Side-chain changes in a minibinder modelled against a Caulobacter pentapeptide repeat protein

The starting design is a 69-residue, three-helix minibinder that lays its first helix across a pentapeptide repeat-containing protein from Caulobacter. All structures and binding outcomes described here are predictions, with no experimental affinity data behind them.

Target sequence: MDAQITESQLLARYRRGERVFSNLDIVADGSDALESAVLDGVEMRGCCLAVSLRGTSLRRSGMRCNLKTCDFTGADLTGADFRDAALCATTFKGAKMEGARFAGAFFHSYSLADGETPDW

Starting binder sequence: MSREEYKKNMEIVKDIVFKLRKEYIKEMNKKGKFPSFVETSNYLRNKLLEYSEELGEEFLIEVLEQFKA

Modelled complex:
């Protein structure tokens, strides 16, 4: 059974040292609290995120989850793991993606192969 | 659909979805509500039906399947 927390609550928990978030629906509360925030090393296990991550640092993060409608514009995704993630209605414009893995990530008609990155 | 047409349509659908979602979340937040992903997806599905001319019927169907609850 999935619980719900807001983007502000997620940031507060991360700042208190929490790194693994499981089976959560991360919802927008109007604050855009995650924009330009530092979430390096965060791991989202079975989560749904529908938030703005513009400029967010997600270095070496685990993002193998439902990311439909997420905005990664300008985010630092260096070394992040997006394998098998759902990517419908996302954008990665200007994002740093060196070392990031997207094998099996998909937008319904397309699945990324090993070594491919989003070009949208 | 060609790869180039698909990429063009992806840009259009992203702009539409981001706008619609932002408007919906803002309105619900004014009422003290924080919509779930399912609630947001249902809203998007209903509103996206209005964009068949912008997206084309084939691509619209594909996008709607992404938000099926």
């Amino acid at each position: 059974m999935d619980a719900q927390i807001t983007e502000s609550q997620l940031l507060a928990r991360y700042r208190r040292g929490e790194r693994v978030f499981s089976n959560l629906d991360i919802v927008a509360d109007g604050s855009d609290a995650l924009e330009s925030a530092v979430l390096d090393g965060v791991e989202m296990r079975g989560c749904c995120l529908a938030v703005s991550l513009r400029g967010t640092s997600l270095r070496r993060s685990g993002m193998r989850c439902n990311l439909k409608t997420c905005d990664f514009t300008g985010a630092d995704l260096t070394g992040a793991d997006f394998r098998d993630a759902a990517l419908c209605a996302t954008t990665f414009k200007g994002a740093k993606m060196e070392g990031a893995r997207f094998a099996g990530a998909f937008f319904h008609s397309y699945s990324l192969a090993d070594g491919e990155t989003p070009d949208w | 659909m060609s790869r180039e047409e698909y990429k063009k349509n992806m840009e259009i659908v992203k702009d539409i979805v981001f706008k619609l979602r932002k408007e919906y979340i803002k309105e619900m937040n004014k009422k003290g509500k924080f919509p779930s992903f399912v609630e947001t997806s249902n809203y998007l599905r209903n509103k996206l039906l209005e964009y068949s001319e912008e997206l084309g019927e084939e691509f619209l169907i594909e996008v709607l399947e992404q938000f099926k609850a």

Helix 1 runs from the target's Phe107, Asp119 and Trp120, over loops bearing Thr69 and Thr91, to Ala28 and Asp29. Helix 2 reaches the target's Cys48, and helix 3 its Cys88 and His108. Mutations always refer to the binder, and the residues it contacts belong to the target.

The first design combines p.Tyr6Gly and p.Glu11Asp in helix 1 with p.Pro35Tyr in the following loop. Tyr6 rests against the target's Phe107 and Tyr110, while Glu11 grazes Trp120 and Pro35 grazes Gln4 and Val27. Predicted binding comes out far weaker than for the starting design, and no reliable placement emerges. Glycine removes an aromatic contact and tends to destabilise helices, a plausible but unisolated cause.

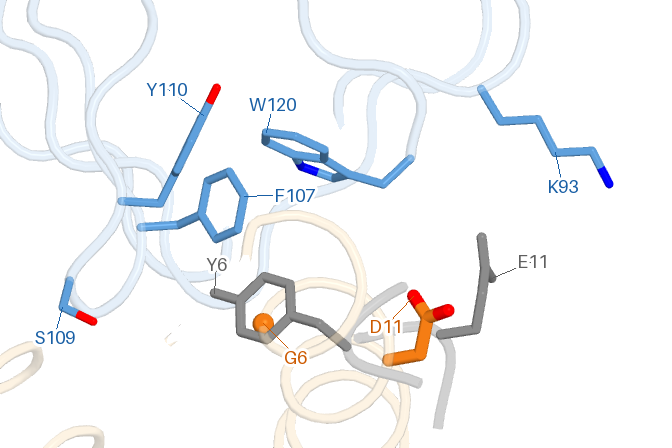
The sites of p.Tyr6Gly and p.Glu11Asp near target Phe107, Tyr110 and Trp120, with old side chains gray, new ones orange and target residues blue. Throughout, dashed lines are the polar contacts of just the one model drawn; the text goes by what most predictions agree on, which may be fewer bonds.

The next design carries p.Arg3Lys, p.Phe18Tyr and p.Phe67Tyr. Arg3 forms a salt bridge with the target's Asp119, Phe18 covers Thr69, Asp71, Thr90 and Thr91, and Phe67, in helix 3, meets Thr69 and Cys88. Together these mutations weaken the modelled interaction. The binder shifts: Lys3 has no consistent partner, Tyr18 moves to the target's Arg54, and Tyr67 lies against Thr69 and Ala89. The added hydroxyls may fit poorly where the unsubstituted rings sat.

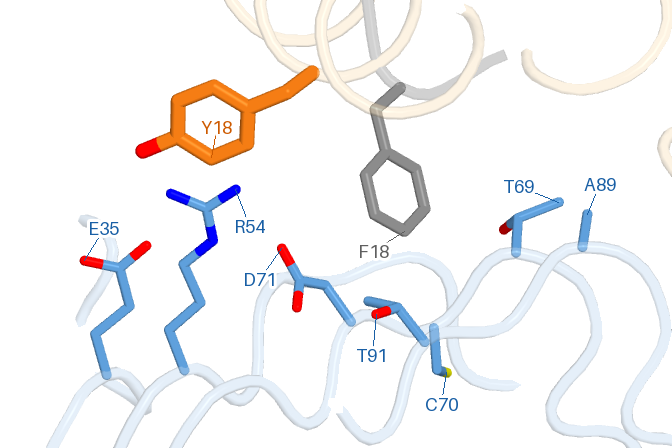
p.Phe18Tyr with target Arg54, Thr69, Asp71 and Thr91.

Alone, p.Glu11Phe replaces the glutamate that skims the target's Trp120. This variant is expected to bind about as well as the starting design. The new ring does settle against Trp120, but extra nonpolar contact here seems to add little.

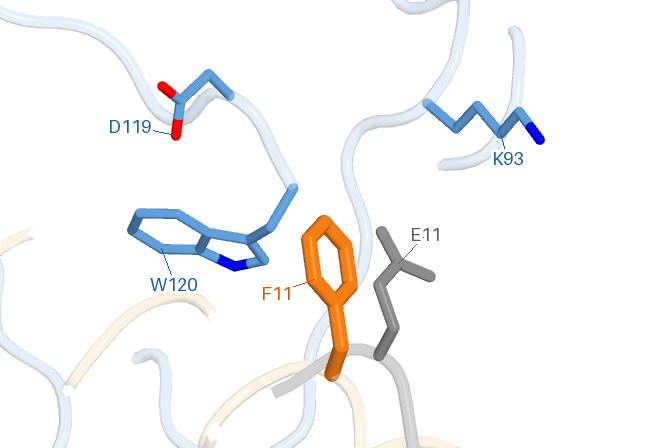
p.Glu11Phe beside target Lys93, Asp119 and Trp120.

Around the end of helix 1 come p.Ile25Val, p.Asn29Val and p.Phe34Ser. Ile25 touches the target's Ala28, Asn29 meets Asp29 and hydrogen-bonds to the Gly30 backbone, and Phe34 lies against Thr6 and Asp29. According to the prediction, the binder now holds the target better, and this design becomes the current lead. Val25 reaches both Ala28 and Asp29, whereas Val29 and Ser34 make only glancing contact. At the helix's other end, Arg3 trades the target's Asp119 for Phe107. Less bulk may let the helix seat more comfortably, though no single mutation can be credited.

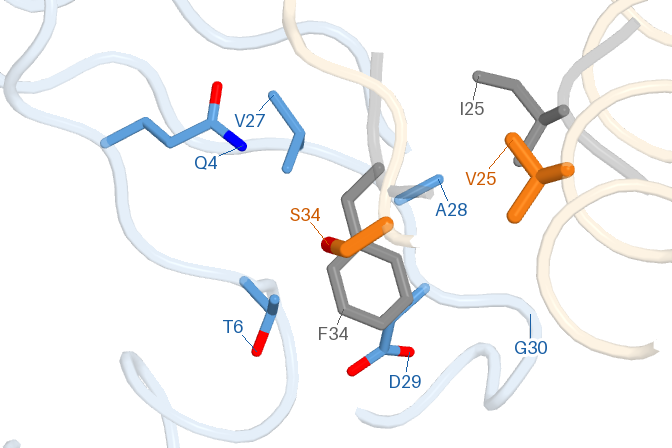
p.Phe34Ser and p.Ile25Val near target Thr6, Ala28 and Asp29.

To this lead are added p.Val25Thr, p.Glu62Met and p.Gln66His. Val25 sits against the target's Ala28 and Asp29. In helix 3, Glu62 touches His108, while Gln66 contacts Cys88 and hydrogen-bonds to Lys68 and to both the backbone and side chain of His108. Computed binding comes out far weaker than for the current lead. Thr25 keeps only Ala28, Met62 finds no regular partner, and His66 loses the bond to the His108 side chain. A poorer polar fit around the target's His108 may contribute.

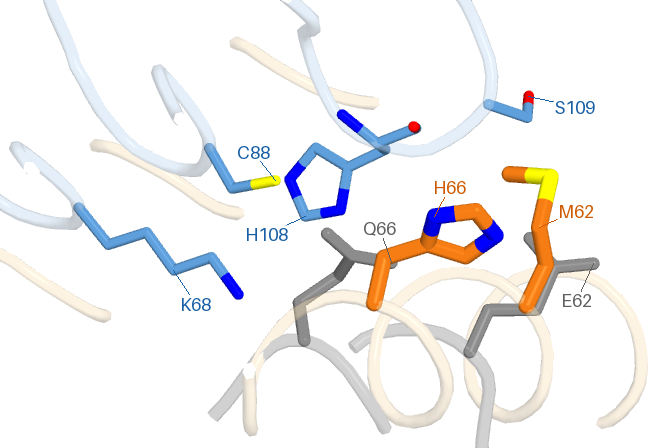
p.Gln66His and p.Glu62Met near target Lys68, Cys88 and His108.

Another design joins p.Glu11Asp, p.Pro35Asp and p.Phe67Ala. In the current lead, Glu11 pairs with the target's Lys93, Pro35 brushes Gln4 and Val27, and Phe67 rests against Thr69 and Ala89. The predicted effect is a greatly weakened interaction. Asp35 gains a backbone hydrogen bond to Gln4, but Asp11 loses the salt bridge and Ala67 scarcely reaches the target's Lys68. Both side chains may simply be too short.

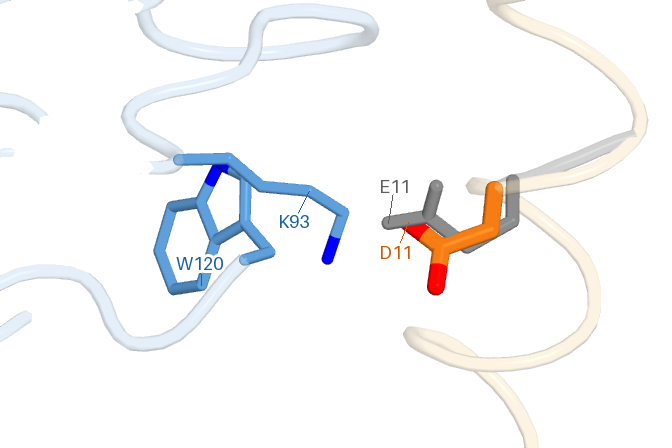
p.Glu11Asp beside target Lys93 and Trp120.

The mutations p.Val17Ile, p.Phe18Leu and p.Phe37Ala alter the middle of helix 1 and the start of helix 2. Val17 touches the target's Thr69, Phe18 spans Thr69, Cys70, Asp71 and Thr91, and Phe37 covers Asp25, Cys48 and Ala50. This variant probably binds far worse, as the model cannot place it with confidence. Removing both rings presumably costs much buried surface, especially where only alanine remains.

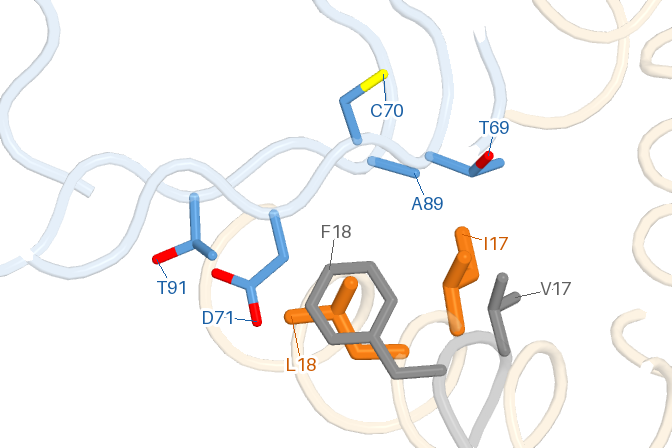
p.Phe18Leu and p.Val17Ile near target Thr69, Asp71 and Thr91.

Next come p.Ser2Leu, p.Val25Asn and p.Glu62Ser. Ser2, at the binder's N terminus, only brushes the target's Tyr110, Val25 meets Ala28 and Asp29, and Glu62 meets His108. According to the prediction, these make the binder far worse at holding the target, with no dependable binding mode. Asparagine may be too polar for the surface at Ala28, and serine too short to reach His108.

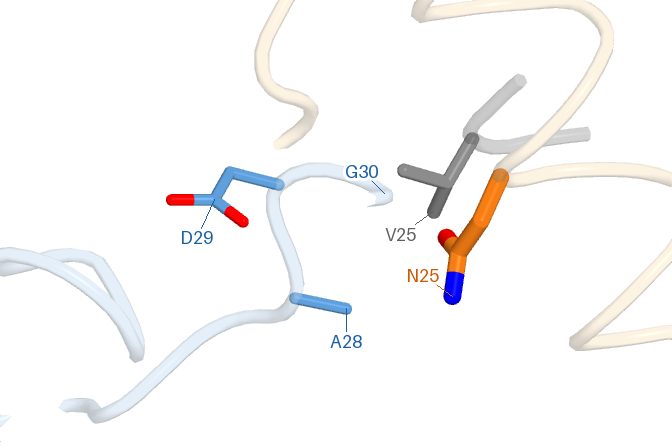
p.Val25Asn beside target Ala28, Asp29 and Gly30.

A further design contains p.Val17Arg, p.Ser36Asn and p.Gln66Tyr. Val17 abuts the target's Thr69, the loop residue Ser36 lightly touches Gln4 and Val27, and Gln66 bonds to Lys68 and His108. Modelled binding comes out far weaker than for the current lead, and the arrangement of the complex is uncertain. Arginine and tyrosine could both crowd closely fitted sites.

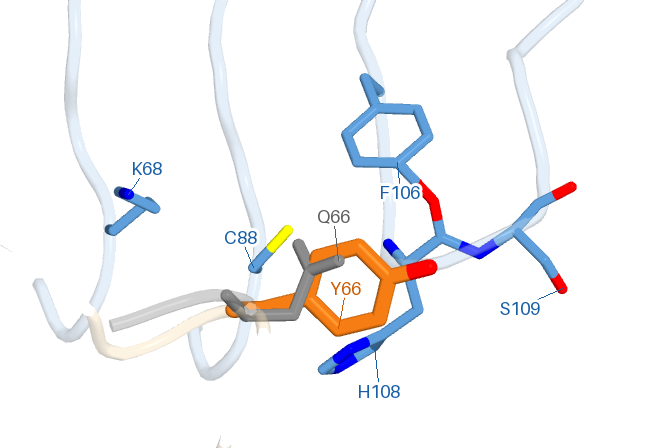
p.Gln66Tyr near target Lys68, Cys88 and His108.

The following design introduces p.Phe18Ile, p.Leu20Phe and p.Phe67Leu. Phe18 spans the target's Thr69, Cys70, Asp71 and Thr91, Leu20 in helix 1 has no lasting target contact, and Phe67 meets Thr69 and Ala89. The combination strengthens the predicted interaction and becomes the current lead. Ile18 retains only Asp71 and Thr91, Phe20 stays off the target, and Leu67 lies against Lys68 and Cys88. The binder's Arg3 regains Asp119, and its Lys14 bonds to the Trp120 backbone. Leucine may fit better beside Cys88, or Phe20 may firm up the helical bundle.

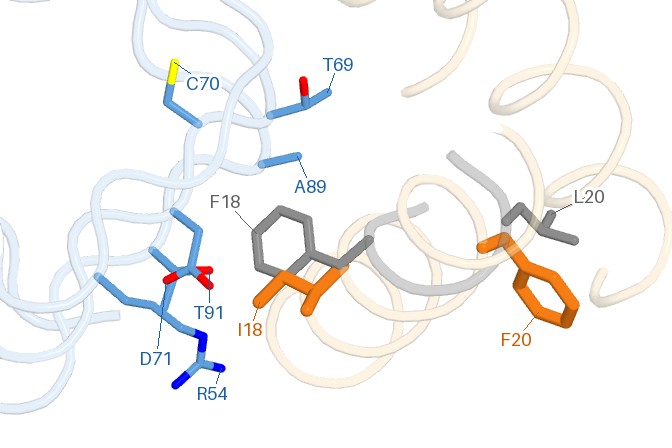
p.Phe18Ile and p.Leu20Phe, with target Thr69, Asp71 and Thr91.

In helix 2, p.Leu49Lys changes a residue that makes no sustained contact with the target. The variant probably binds about equally, and the lead is unchanged. Lys49 also stays clear of the interface, which likely explains why its charge is tolerated.

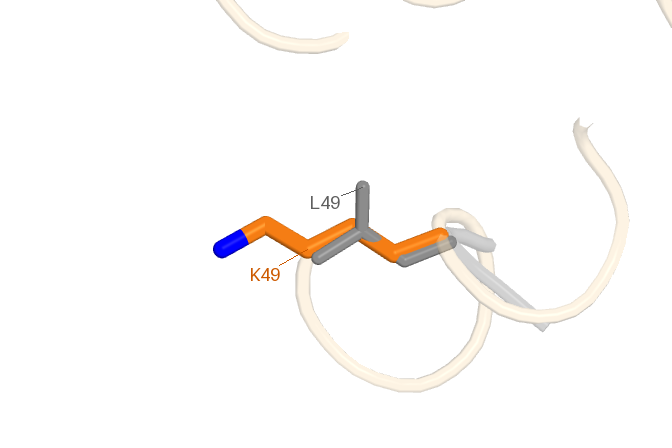
p.Leu49Lys, with no target residue near enough to be drawn.

Another set comprises p.Met10Glu, p.Ile18Gly and p.Val38Ala. Met10 lies against the target's Ala89 and Trp120, Ile18 against Asp71 and Thr91, and Val38, in helix 2, against the target's Met1. According to the prediction, the binder becomes far worse at holding the target. Glu10 hydrogen-bonds to the backbone of Ala89 and Thr90, but Gly18 and Ala38 lose their contacts, and the binder's Lys14 loses much of its hold. The new polar bonds apparently cannot repay the lost nonpolar packing.

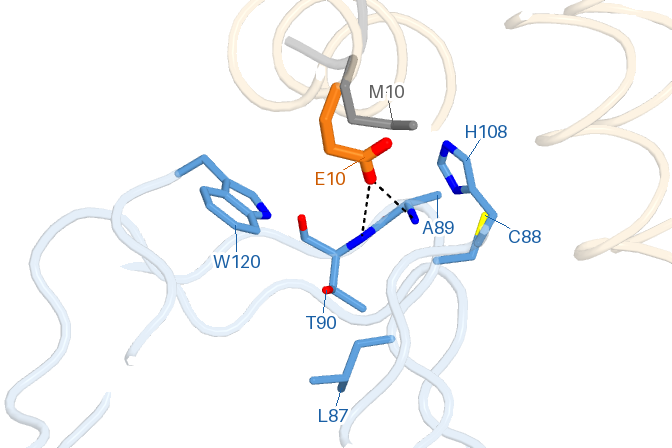
p.Met10Glu near target Ala89, Thr90 and Trp120.

The single mutation p.Lys7Arg replaces a helix 1 lysine that pairs with the target's Asp119 and leans against Trp120. Computed binding comes out about equal to that of the current lead, which is retained. Arg7 keeps the salt bridge without the Trp120 contact, suggesting that either positive side chain serves.

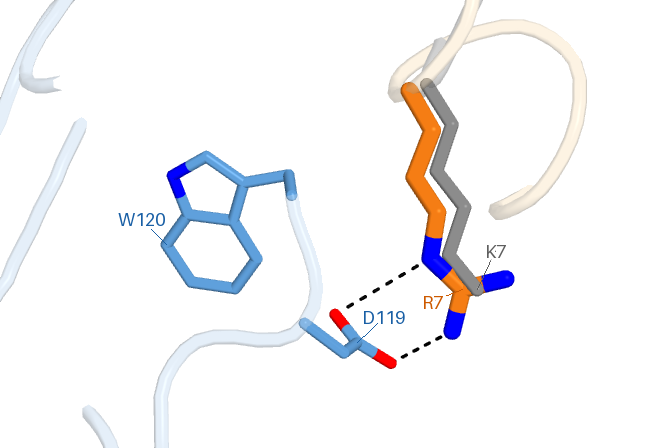
p.Lys7Arg beside target Asp119 and Trp120.

The next design combines p.Arg21Tyr, p.Val25Asn and p.Leu67Gln. Arg21, in helix 1, hydrogen-bonds to the target's Thr69 and the Ala50 backbone and touches Val51. Val25 meets Ala28, and Leu67 meets Lys68 and Cys88. These mutations greatly weaken the modelled interaction, leaving no trustworthy placement. Tyrosine is unlikely to reproduce the hydrogen bonding of a guanidinium group, and the other changes put polar amides at nonpolar contacts.

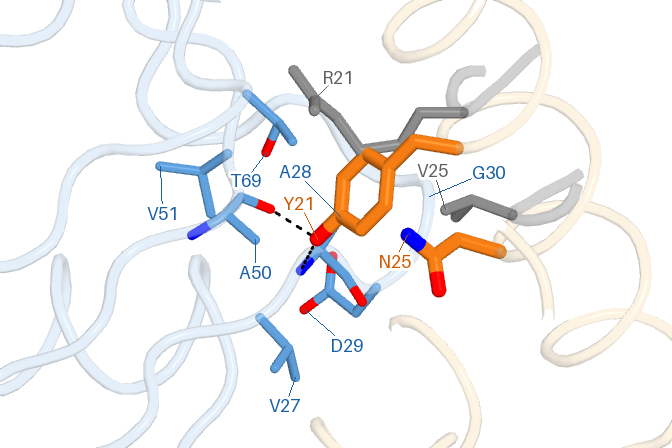
p.Arg21Tyr and p.Val25Asn near target Ala28, Ala50 and Thr69.

With p.Met10Lys, p.Glu11Asp and p.Lys68Val, the changes fall in helix 1 and the C-terminal tail. Met10 contacts the target's Ala89 and Trp120, Glu11 pairs with Lys93, and the binder's Lys68 grazes the target's Lys68. The variant is expected to bind far worse. Lys10 turns to Phe107 and Asp11 loses its partner, although Val68 gains a backbone hydrogen bond to the target's Lys68. A charge of either sign may be unwelcome at position 10, but neither has been tested alone.

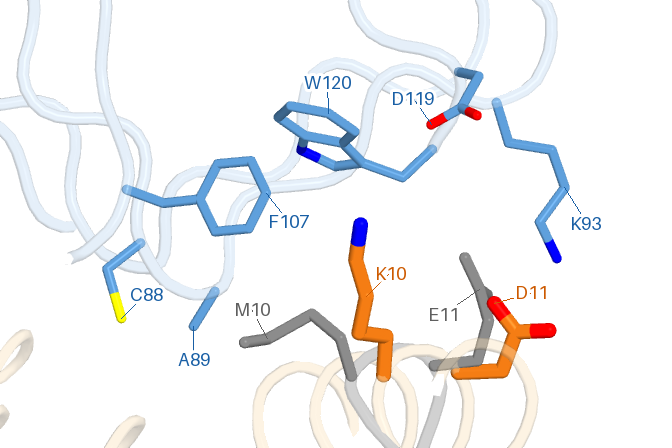
p.Met10Lys and p.Glu11Asp near target Ala89, Lys93, Phe107 and Trp120.

On its own, p.Lys14Tyr replaces a helix 1 lysine that stretches along the target's Ala89, Thr90, Thr91 and Trp120 and bonds to the Trp120 backbone. According to the prediction, it makes the binder far worse at holding the target. Tyr14 hydrogen-bonds to Asp71 and keeps Thr90 and Thr91, but gives up Ala89 and Trp120. The site seems to suit a slender, flexible, positively charged chain better than a rigid ring.

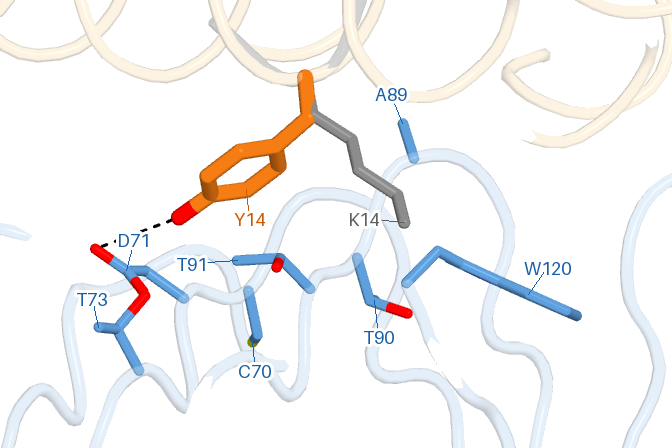
p.Lys14Tyr near target Asp71, Thr90, Thr91 and Trp120.

The mutation p.Ile18Phe restores the original residue where isoleucine touches the target's Asp71 and Thr91. Predicted binding comes out stronger than for the current lead, and the change is kept. The ring again reaches Thr69 and Cys70 as well, probably covering these loops more fully. The earlier gain accompanying p.Phe18Ile therefore likely came from p.Leu20Phe, p.Phe67Leu or both.

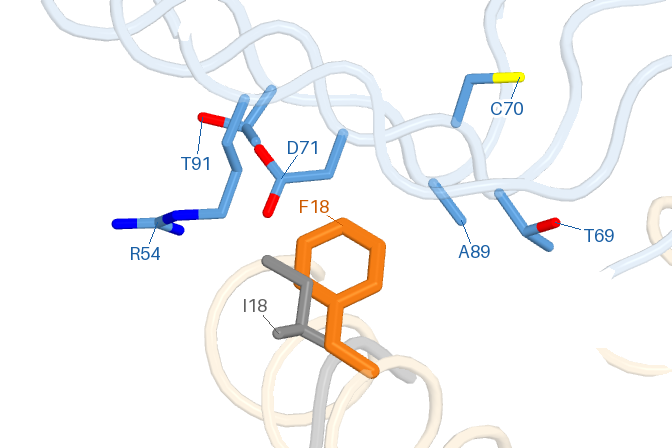
p.Ile18Phe with target Thr69, Cys70, Asp71 and Thr91.

This design is the best overall, with a confidently modelled interface and predicted binding far stronger than at the start. It carries p.Leu20Phe, p.Ile25Val, p.Asn29Val, p.Phe34Ser and p.Phe67Leu.

Final binder sequence: MSREEYKKNMEIVKDIVFKFRKEYVKEMVKKGKSPSFVETSNYLRNKLLEYSEELGEEFLIEVLEQLKA

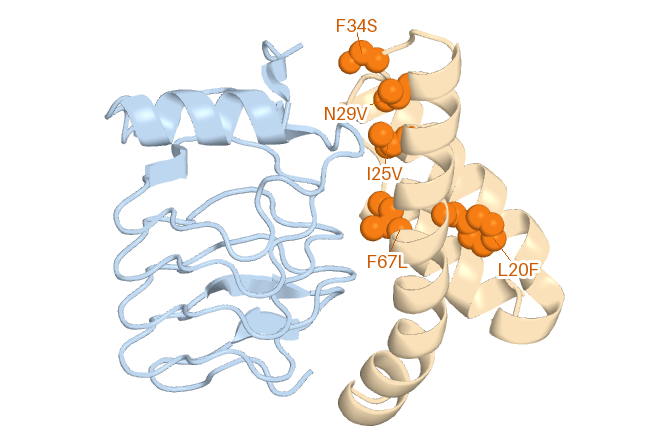
The final complex, with the target pale blue, the binder pale orange and side chains that differ from the start as orange spheres.

The predictions favor a binder whose first helix carries most of the interface. The clearest evidence is for phenylalanine at position 18, over the target's Thr69, Asp71 and Thr91, and lysine at 14, along Ala89 and Thr90. Either lysine or arginine suits position 7, opposite the target's Asp119, while position 49 and, in the starting design, position 11 tolerate a change of character.

Less directly, since these positions changed only in groups, the predictions favor aromatic rings at 6 and 37, methionine at 10, compact valines at 17 and 25, and leucine at 67 against the target's Cys88. They also favor keeping Arg21 to bond with the target's Thr69, and Glu62 and Gln66 to bond with its His108. They argue against tyrosine at 14 and, more tentatively, against glycine in helix 1, charge at 10, aspartate at 11, polar residues at 25, and alanine or polar residues at 67.